# Tuning a nanobody against protein-L-isoaspartate O-methyltransferase

The target is protein-L-isoaspartate O-methyltransferase from Methanocella arvoryzae.

Target sequence: MDRVPREEFVPEDVRPDAYYDTPLPIGHNQTISAPSMVAIMCQALDIREGNKVLEIGTGLGYHAAVMAVLAGASGVVYTVERIPELADMARSVLSRLGFDNVKVFLRDGTEGLPDFAPYDRISVAAAAPDVPQPLVDQLKDPGRLVIPVGRYFQQLMLVEKKGGQIITTDKGGVAFVPLLGKYGFKGY

Starting nanobody: QLQLQESGPGLVKPSETLSLTCTVSGGSSNVYAGVWGWIRQPPGKGLEWIGHIFAGTFTNYNPSLENRVTISVDTSKNQFSLKLSSVTAADTAVYYCARLPHYGSYDLEGAVRGQGTLVTVSS

The predicted pose of the binder on its target:
């Protein structure tokens, strides 16, 4: 976490609060996750040096930058954002701070990013009604995917491919914005 | 320091709507950031999560209450509110507003809560 300056990934008016362990507004009805939430998701993913990582929901790029440090110079983070202004801001911050192994794409993240599939690790930063099948299809074997799931109670789910099997583990209750798109929520 | 203050009527008639407001002040207290929830404790029972609002518009409600619960924000007053319709005596409880943790959002003992307000449902 210390290698990623969180204050650079929030709007100026919330910078004084950048290191509080709470979600913060980043505009466009989106938030940056609390630092502890990012850490828990990264631990569940078990990102290793050289991994190819997919993120759904770039926001301003904080979580992607953390994963890029964990994947190292030989790894890569592909991150998908549906909101053009956030994607542009994320590209700018990531480039200025030297995160050259983070690649930002403007797409419906519920369909994944088949262009570079399969992925060693998939991280989803918004809650879906169910685990989107395209993400599971794009996950390597072995591979790990972490995603908040639920309309009412949201649970952070760890999905593992291992030896041809899918194993799903409930990691506990969370609160995330809805993942909008074809395999997510249809609107709010 | 973050402070939460519940306000609203302490007595509500059966079949009517329970309506409470939480005024949030101090610290970094923007109601459209973070997770803002309503919790209740019926007499002699544990804490029950009613629901929460996240990013100013996204709500999640306890399924046992879902058709009766509305949580909303008023950003101009930095407040969020609860409406619970069609109340019965079973809805008598101490009601708390709270900031919930991002991870462990249903760990109600860990929430930063207001002082609580008793709402009695009675004729």
């Amino acid at each position: 976490m210390d290698r990623v300056p969180r204050e650079e990934f929030v709007p100026e008016d919330v910078r004084p609060d950048a290191y509080y362990d709470t979600p913060l507004p980043i505009g466009h009805n989106q938030t940056i996750s609390a630092p502890s939430m990012v850490a828990i998701m990264c631990q569940a993913l078990d990102i290793r040096e050289g991994n190819k990582v997919l993120e759904i929901g770039t926001g301003l790029g904080y979580h992607a930058a953390v994963m890029a440090v964990l994947a190292g110079a030989s790894g890569v983070v592909y991150t998908v954002e549906r909101i053009p202004e956030l994607a542009d801001m994320a590209r700018s911050v990531l480039s200025r701070l030297g995160f050259d192994n983070v690649k930002v794409f403007l797409r419906d993240g519920t369909e994944g990013l088949p262009d570079f599939a399969p992925y060693d690790r998939i991280s989803v930063a918004a809650a879906a009604p169910d685990v989107p099948q395209p993400l599971v299809d794009q996950l390597k074997d072995p591979g790990r995917l972490v995603i908040p799931v639920g309309r009412y109670f949201q649970q952070l789910m760890l999905v593992e491919k291992k030896g041809g099997q899918i194993i799903t583990t409930d990691k506990g209750g969370v609160a995330f914005v809805p993942l909008l798109g074809k395999y997510g929520f249809k609107g709010y | 320091q973050l402070q939460l203050q519940e306000s609203g009527p302490g007595l509500v008639k059966p079949s009517e709507t329970l309506s409470l407001t939480c005024t949030v002040s101090g610290g970094s207290s923007n109601v459209y950031a973070g997770v803002w929830g309503w919790i209740r404790q019926p007499p002699g029972k544990g804490l029950e999560w009613i629901g929460h609002i996240f990013a100013g518009t996204f709500t999640n409600y306890n399924p046992s209450l879902e058709n009766r619960v509305t949580i909303s924000v008023d950003t101009s007053k930095n407040q969020f509110s609860l409406k619970l319709s069609s109340v019965t005596a079973a809805d008598t409880a101490v009601y708390y507003c709270a900031r919930l943790p991002h991870y462990g959002s249903y760990d109600l003992e860990g929430a930063v809560r207001g002082q609580g307000t008793l709402v009695t449902v009675s004729s």

Every structure here, and every gain, loss or tie, is computed rather than measured.

## Contacts across the CDR loops

The first candidate combines A33M and F58I (numbering is sequential along each chain). In CDR1, A33 rests against target L24 and P25, while F58 in CDR2 touches target N29, V177, P178 and Y188. So here's the deal with this variant: it is predicted to bind worse than the starting design, our initial baseline. It cannot be placed reliably on the target, so no contacts explain why.

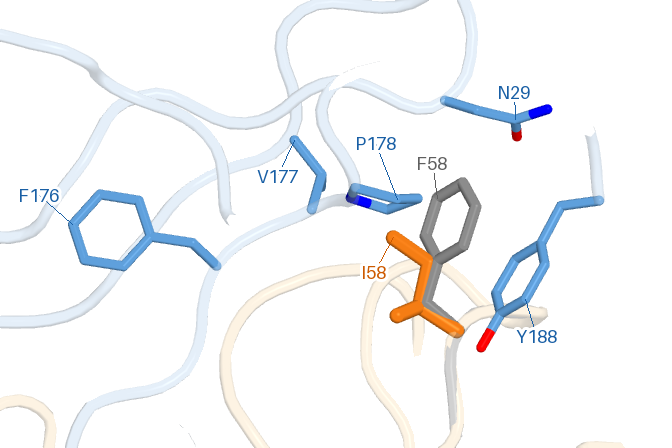
F58I laid onto the earlier pose, with the old side chain gray, the new one orange and target N29, V177, P178 and Y188 blue. Here and below, any dashes link polar atoms that lie close in one sampled model; the text counts only contacts that most of the models share.

Next come H102L and S105Y in CDR3. H102 sits among target P23, S33, M37 and F176 and hydrogen-bonds to the A34 and A175 backbones. S105 touches target V174 and pairs backbones with G173. Applied to this binder, the mutations are predicted to be detrimental. Again no trustworthy pose emerges, though leucine's inability to make side-chain hydrogen bonds may contribute.

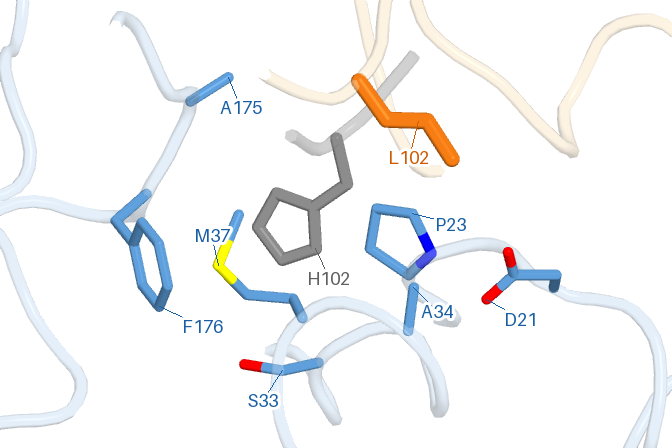
H102L among target P23, S33, A34, M37 and A175.

Y32K replaces a tyrosine lying on target P25, and H102Q replaces that same hydrogen-bonding histidine. Flag on this pair: a predicted affinity gain, making it the new baseline. K32 forms a salt bridge with target D13. Q102 keeps the bonds to target A34 and A175, adds one to S33 and pairs backbones with A175. A flexible amide plausibly suits these polar partners, but either mutation could be responsible.

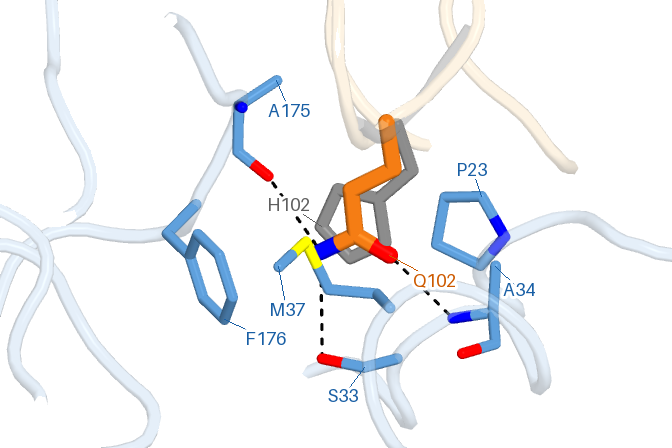
H102Q beside target S33, A34, M37 and A175.

## The CDR1 edge

S28I and N30H alter a serine against target Y20 and an asparagine that grazes target D17. Modelled binding is on par with the baseline, so neither is kept. I28 reaches both target residues, but H30 finds no lasting partner and binder K32 loses its salt bridge. Small gains and losses may cancel.

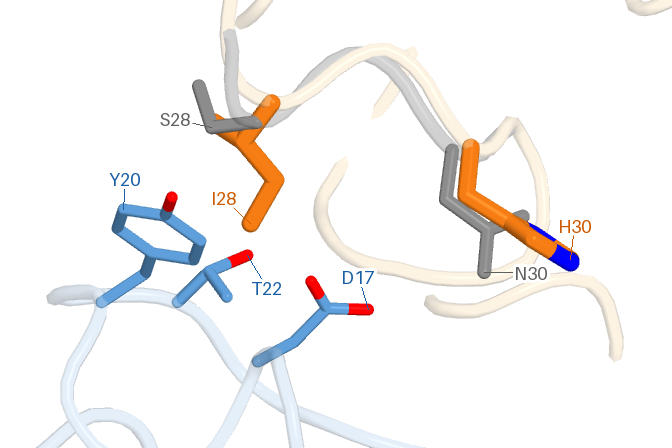
S28I and N30H near target D17, Y20 and T22.

S28F changes the same neighbour of target Y20, alongside G104H, where glycine pairs backbones with target G173. Set against the baseline, predicted binding is indistinguishable, and the baseline stays. F28 still touches target Y20 and H104 keeps the backbone bond, so the added rings apparently find little to do.

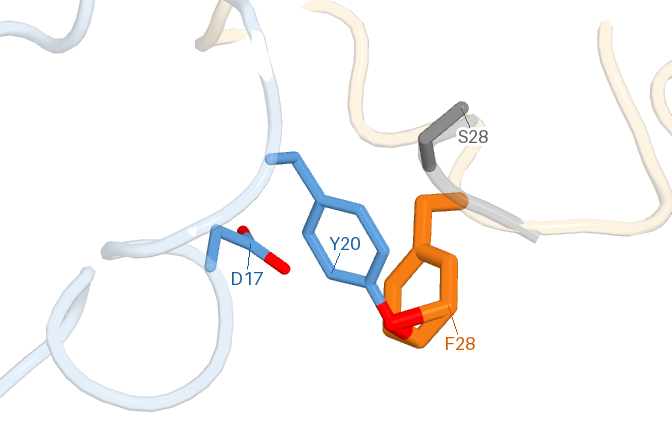
S28F beside target D17 and Y20.

## CDR2 and the CDR3 backbone pairing

F58S removes the ring spanning target N29, V177, P178 and Y188, while S105V changes the serine beside target G173 and V174. Adding these mutations is expected to make binding much tighter, and both carry forward. S58 only brushes target V177 and P178. V105 keeps the backbone bond and now packs against target G173 as well as V174. Valine favors an extended backbone, which may suit this pairing, and the ring at 58 may have been crowded.

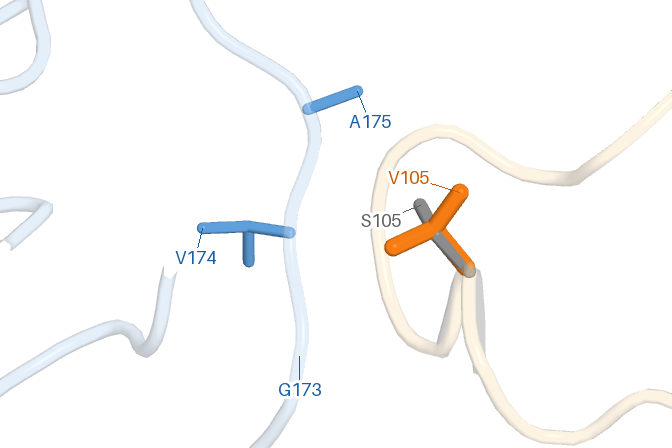
S105V against target G173, V174 and A175.

S58I enlarges that lightly engaged serine, and Y106Q replaces a tyrosine that lies on target F153 and G173 and hydrogen-bonds to the Q154 backbone. The prediction here is that the variant binds worse, so it is dropped. I58 reaches target N29 and Y188. Q106 holds on to target F153 and Q154, but both it and binder V105 let go of G173. A loosened CDR3 pairing is a plausible cause.

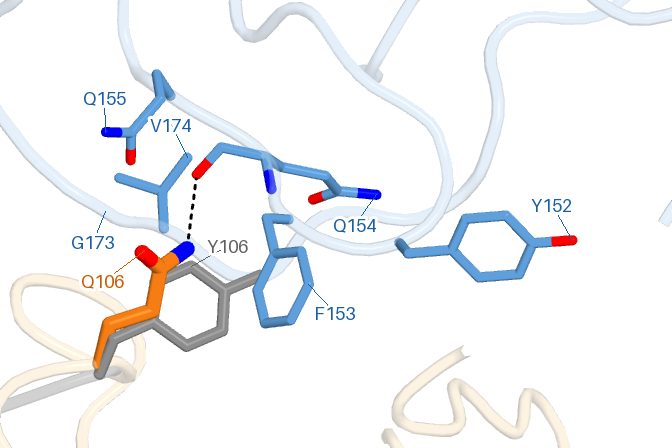
Y106Q near target F153, Q154 and G173.

F54L and T57R both fall in CDR2, where F54 contacts target P23, T31, A175, F176 and V177, and T57 leans on target N29. In this binder they are predicted to be beneficial, and they join the baseline. L54 retains target P23, F176 and V177, R57 hydrogen-bonds to target N29, and binder A55 settles onto target P25. The new bond could help, as could a smaller hydrophobe letting the loop sit closer.

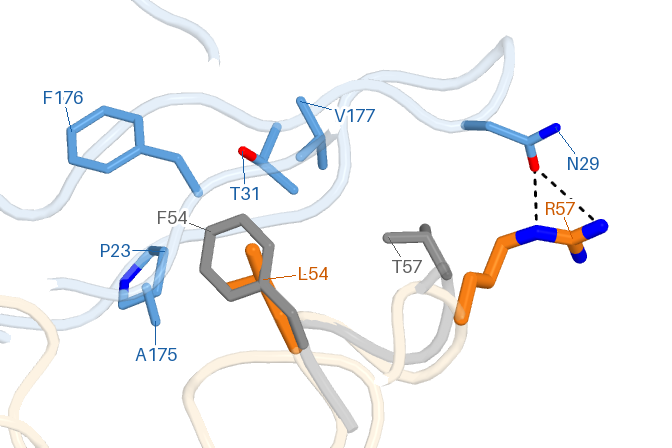
F54L and T57R with target P23, N29, F176 and V177.

S58Q and V105F change the serine skimming target F176 to P178 and the valine on target G173 and V174. The flag here is a large predicted affinity loss, so the baseline holds. Q58 contacts target V177, P178 and Y188. F105 keeps its backbone bond but shifts its packing from target G173 to A175, which binder V35 and H52 no longer touch. The ring may be displacing its neighbours.

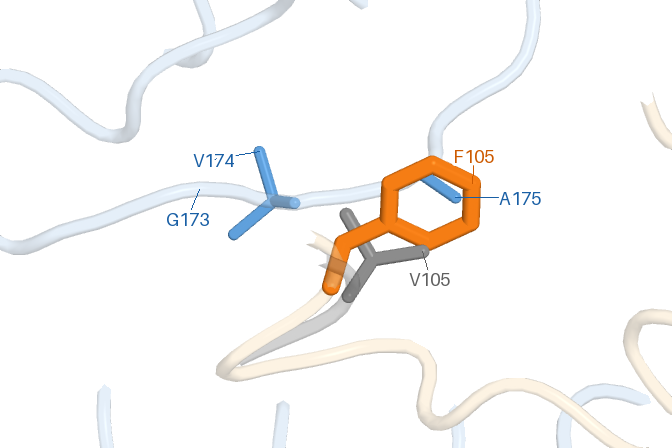
V105F beside target G173, V174 and A175.

V105P and Y106G replace the valine bonded to target G173 and the tyrosine on target F153. Computed binding is far worse than the baseline's, and neither stays. P105 touches only target V174, and G106 has no stable contact. Proline lacks a backbone NH to donate and glycine has no side chain to pack, so this stretch probably loses both kinds of grip.

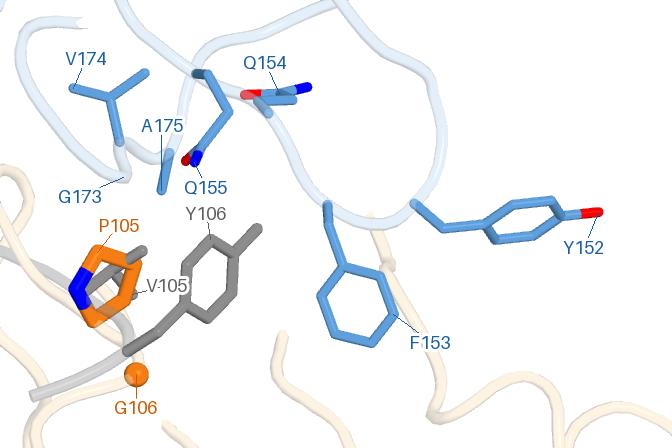
V105P and Y106G near target F153, Q154, G173 and V174.

## Around target P23 and A175

G27A changes a glycine with no regular target partner. It comes with Q102S, at the glutamine that packs against target P23 and M37 and bonds to S33, A34 and A175. Compared with the baseline, predicted binding is inferior, so both are discarded. A27 just grazes target Y20, while S102 keeps only target P23 and the backbone pairing with A175. Serine is probably too short to span the site.

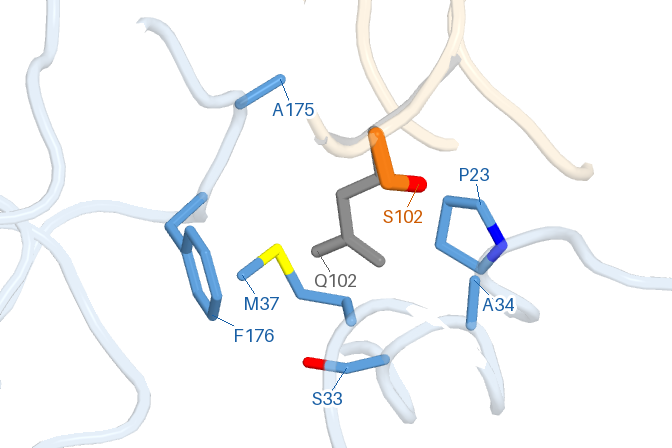
Q102S among target P23, S33, A34, M37 and A175.

Q102D puts an acid in that hydrogen-bond network, and Y106M replaces the tyrosine touching target F153, Q154 and G173. Together they are expected to make binding much weaker, leaving the baseline unchanged. D102 still bonds to target A34 and pairs backbones with A175, but loses S33 and the side-chain bond to A175. M106 retains only target F153. Aspartate lacks glutamine's donor and methionine lacks tyrosine's hydroxyl, so lost hydrogen bonds likely matter.

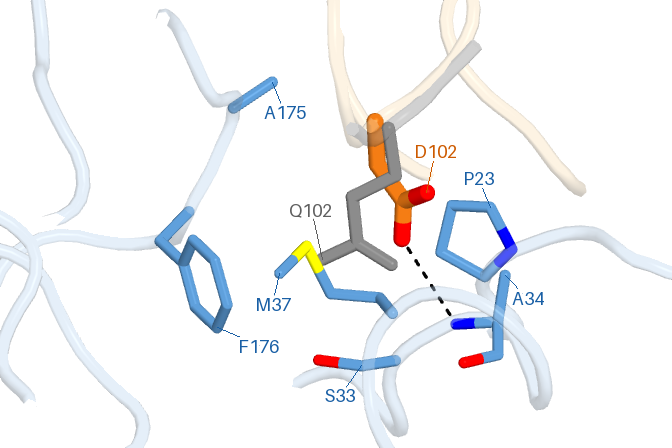
Q102D with target S33, A34, M37 and A175.

In CDR1, A33L and G34K add bulk where A33 skims target D17 and T22 to P25, and the G34 backbone bonds to target T22 and P23. The upshot is that this candidate is modelled to bind worse, and it is set aside. L33 packs against target P25. K34 keeps the bond to target P23 but merely touches T22. The loop may need small residues to lie close.

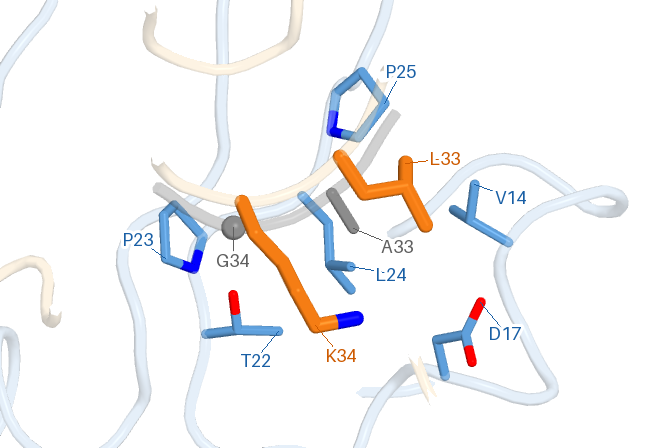
A33L and G34K along target T22, P23, L24 and P25.

V35M and V105H replace one valine on target A175 and another on target G173 and V174. These mutations are predicted to be strongly detrimental and are not kept. M35 still meets target A175. H105, like F105, keeps the backbone bond but trades packing on target G173 for A175. Binder H52 loses target A175, and binder G34 loses its bond to target T22. Crowding is again a reasonable guess.

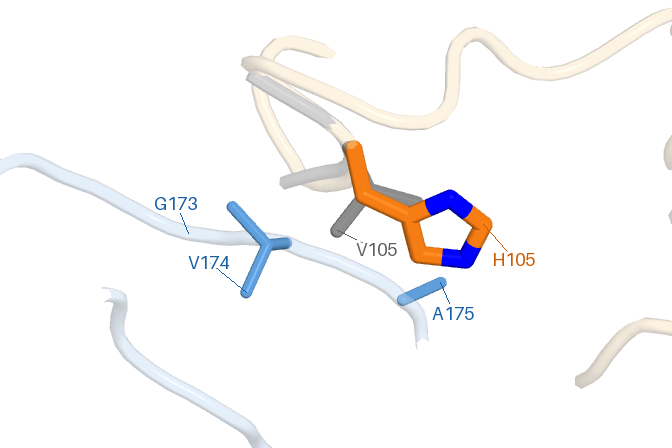
V105H next to target G173, V174 and A175.

## The CDR3 tyrosines and the flanking loops

K32Y reverts the lysine bridging to target D13. Y103F removes the hydroxyl from a ring that packs against target M37, I40, K171 and V174 and bonds to the K171 backbone. Flag this one as a predicted no-op for affinity, with the baseline retained. Y32 lies on target V14 and P25, and F103 keeps the packing without the bond. Unless the effects cancel, the hydroxyl and salt bridge look dispensable, which points to H102Q for the earlier gain.

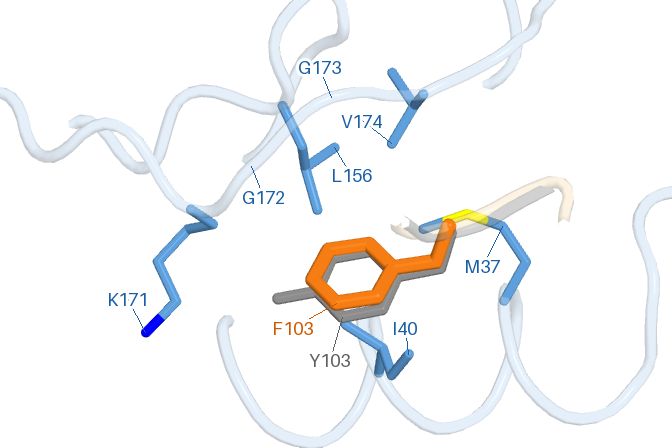
Y103F among target M37, I40, K171 and V174.

A33Y enlarges the alanine skimming target L24 and P25, while Y106G strips away the ring on target F153 and G173. Predicted binding falls below the baseline, which stands. Y33 hydrogen-bonds to target D17 and packs against L24 and P25. However, G106 hardly reaches target F153, and binder P63 loses it too. The new CDR1 contacts apparently cannot make up for the missing ring.

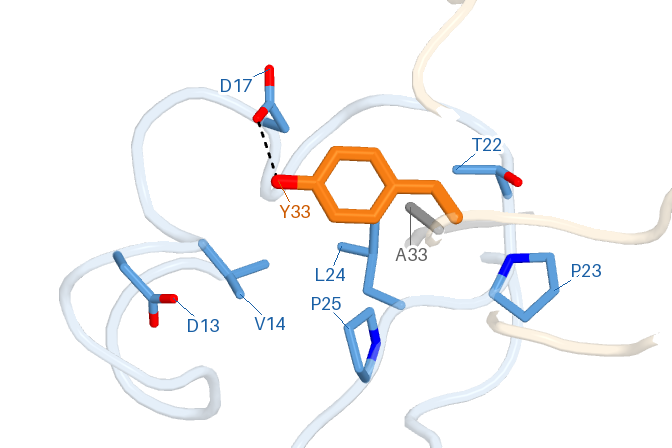
A33Y near target D17, L24 and P25.

A55L changes the alanine on target P25, and Y103I changes the ring spanning target M37, I40, K171 and V174. Against the baseline, computed binding comes out inferior, so neither is adopted. L55 adds target N29, Q30 and T31, but I103 reaches only target M37 and I40. Since phenylalanine appears tolerated at 103, an aromatic ring's reach probably matters, although L55 could share the blame.

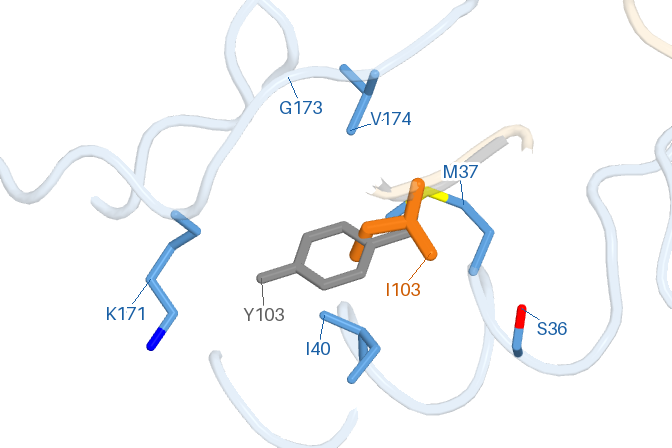
Y103I with target M37, I40, K171 and V174.

S58D and R99K alter light contacts, S58 with target F176 to P178 and R99 with target T22. Adding them is expected to make no real difference to binding, and the baseline is kept. D58 rests on target V177, and K99 still just brushes target T22. A short polar residue at 58 and a conservative swap at 99 seem easy to accommodate.

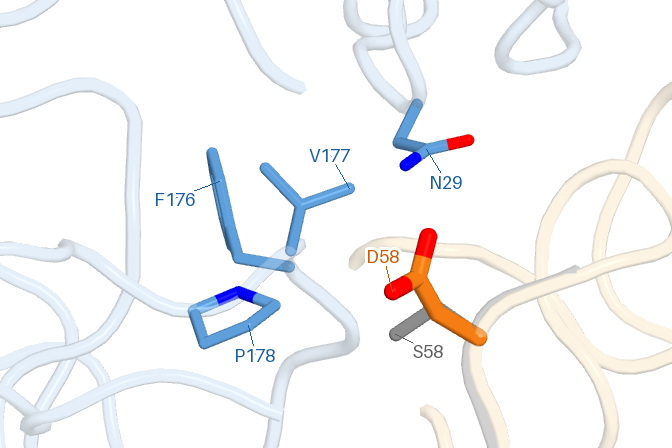
S58D near target N29, F176, V177 and P178.

## The whole interface

The best design carries Y32K, F54L, T57R, F58S, H102Q and S105V, and is predicted to bind far better than the start.

Final nanobody: QLQLQESGPGLVKPSETLSLTCTVSGGSSNVKAGVWGWIRQPPGKGLEWIGHILAGRSTNYNPSLENRVTISVDTSKNQFSLKLSSVTAADTAVYYCARLPQYGVYDLEGAVRGQGTLVTVSS

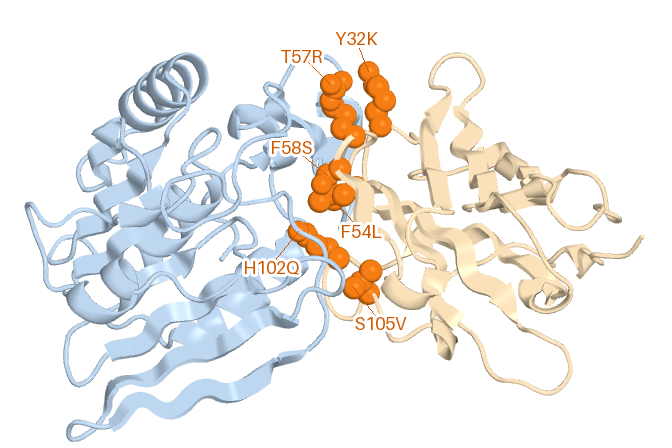
The final complex, with the target pale blue, the binder pale orange and side chains that differ from the start as orange spheres.

The predictions favor an interface carried by binder positions 102 to 106, though paired mutations make individual roles an inference. They favor glutamine at 102 to bond with target S33, A34 and A175, and an aromatic at 103 against target M37, I40, K171 and V174. Positions 104 and 105 need backbones free to pair with target G173, with compact valine preferred at 105. Tyrosine at 106 both covers target F153 and bonds to the Q154 backbone.

Around that core, the predictions favor small residues at binder 33 and 34, leucine at 54 together with arginine at 57, and a short polar side chain at 58. Positions 28 and 32 look forgiving. They argue against rings or proline at 105, shorter or nonpolar replacements at 102, losing the ring at 103 or 106, and side chains at 58 big enough to reach target Y188.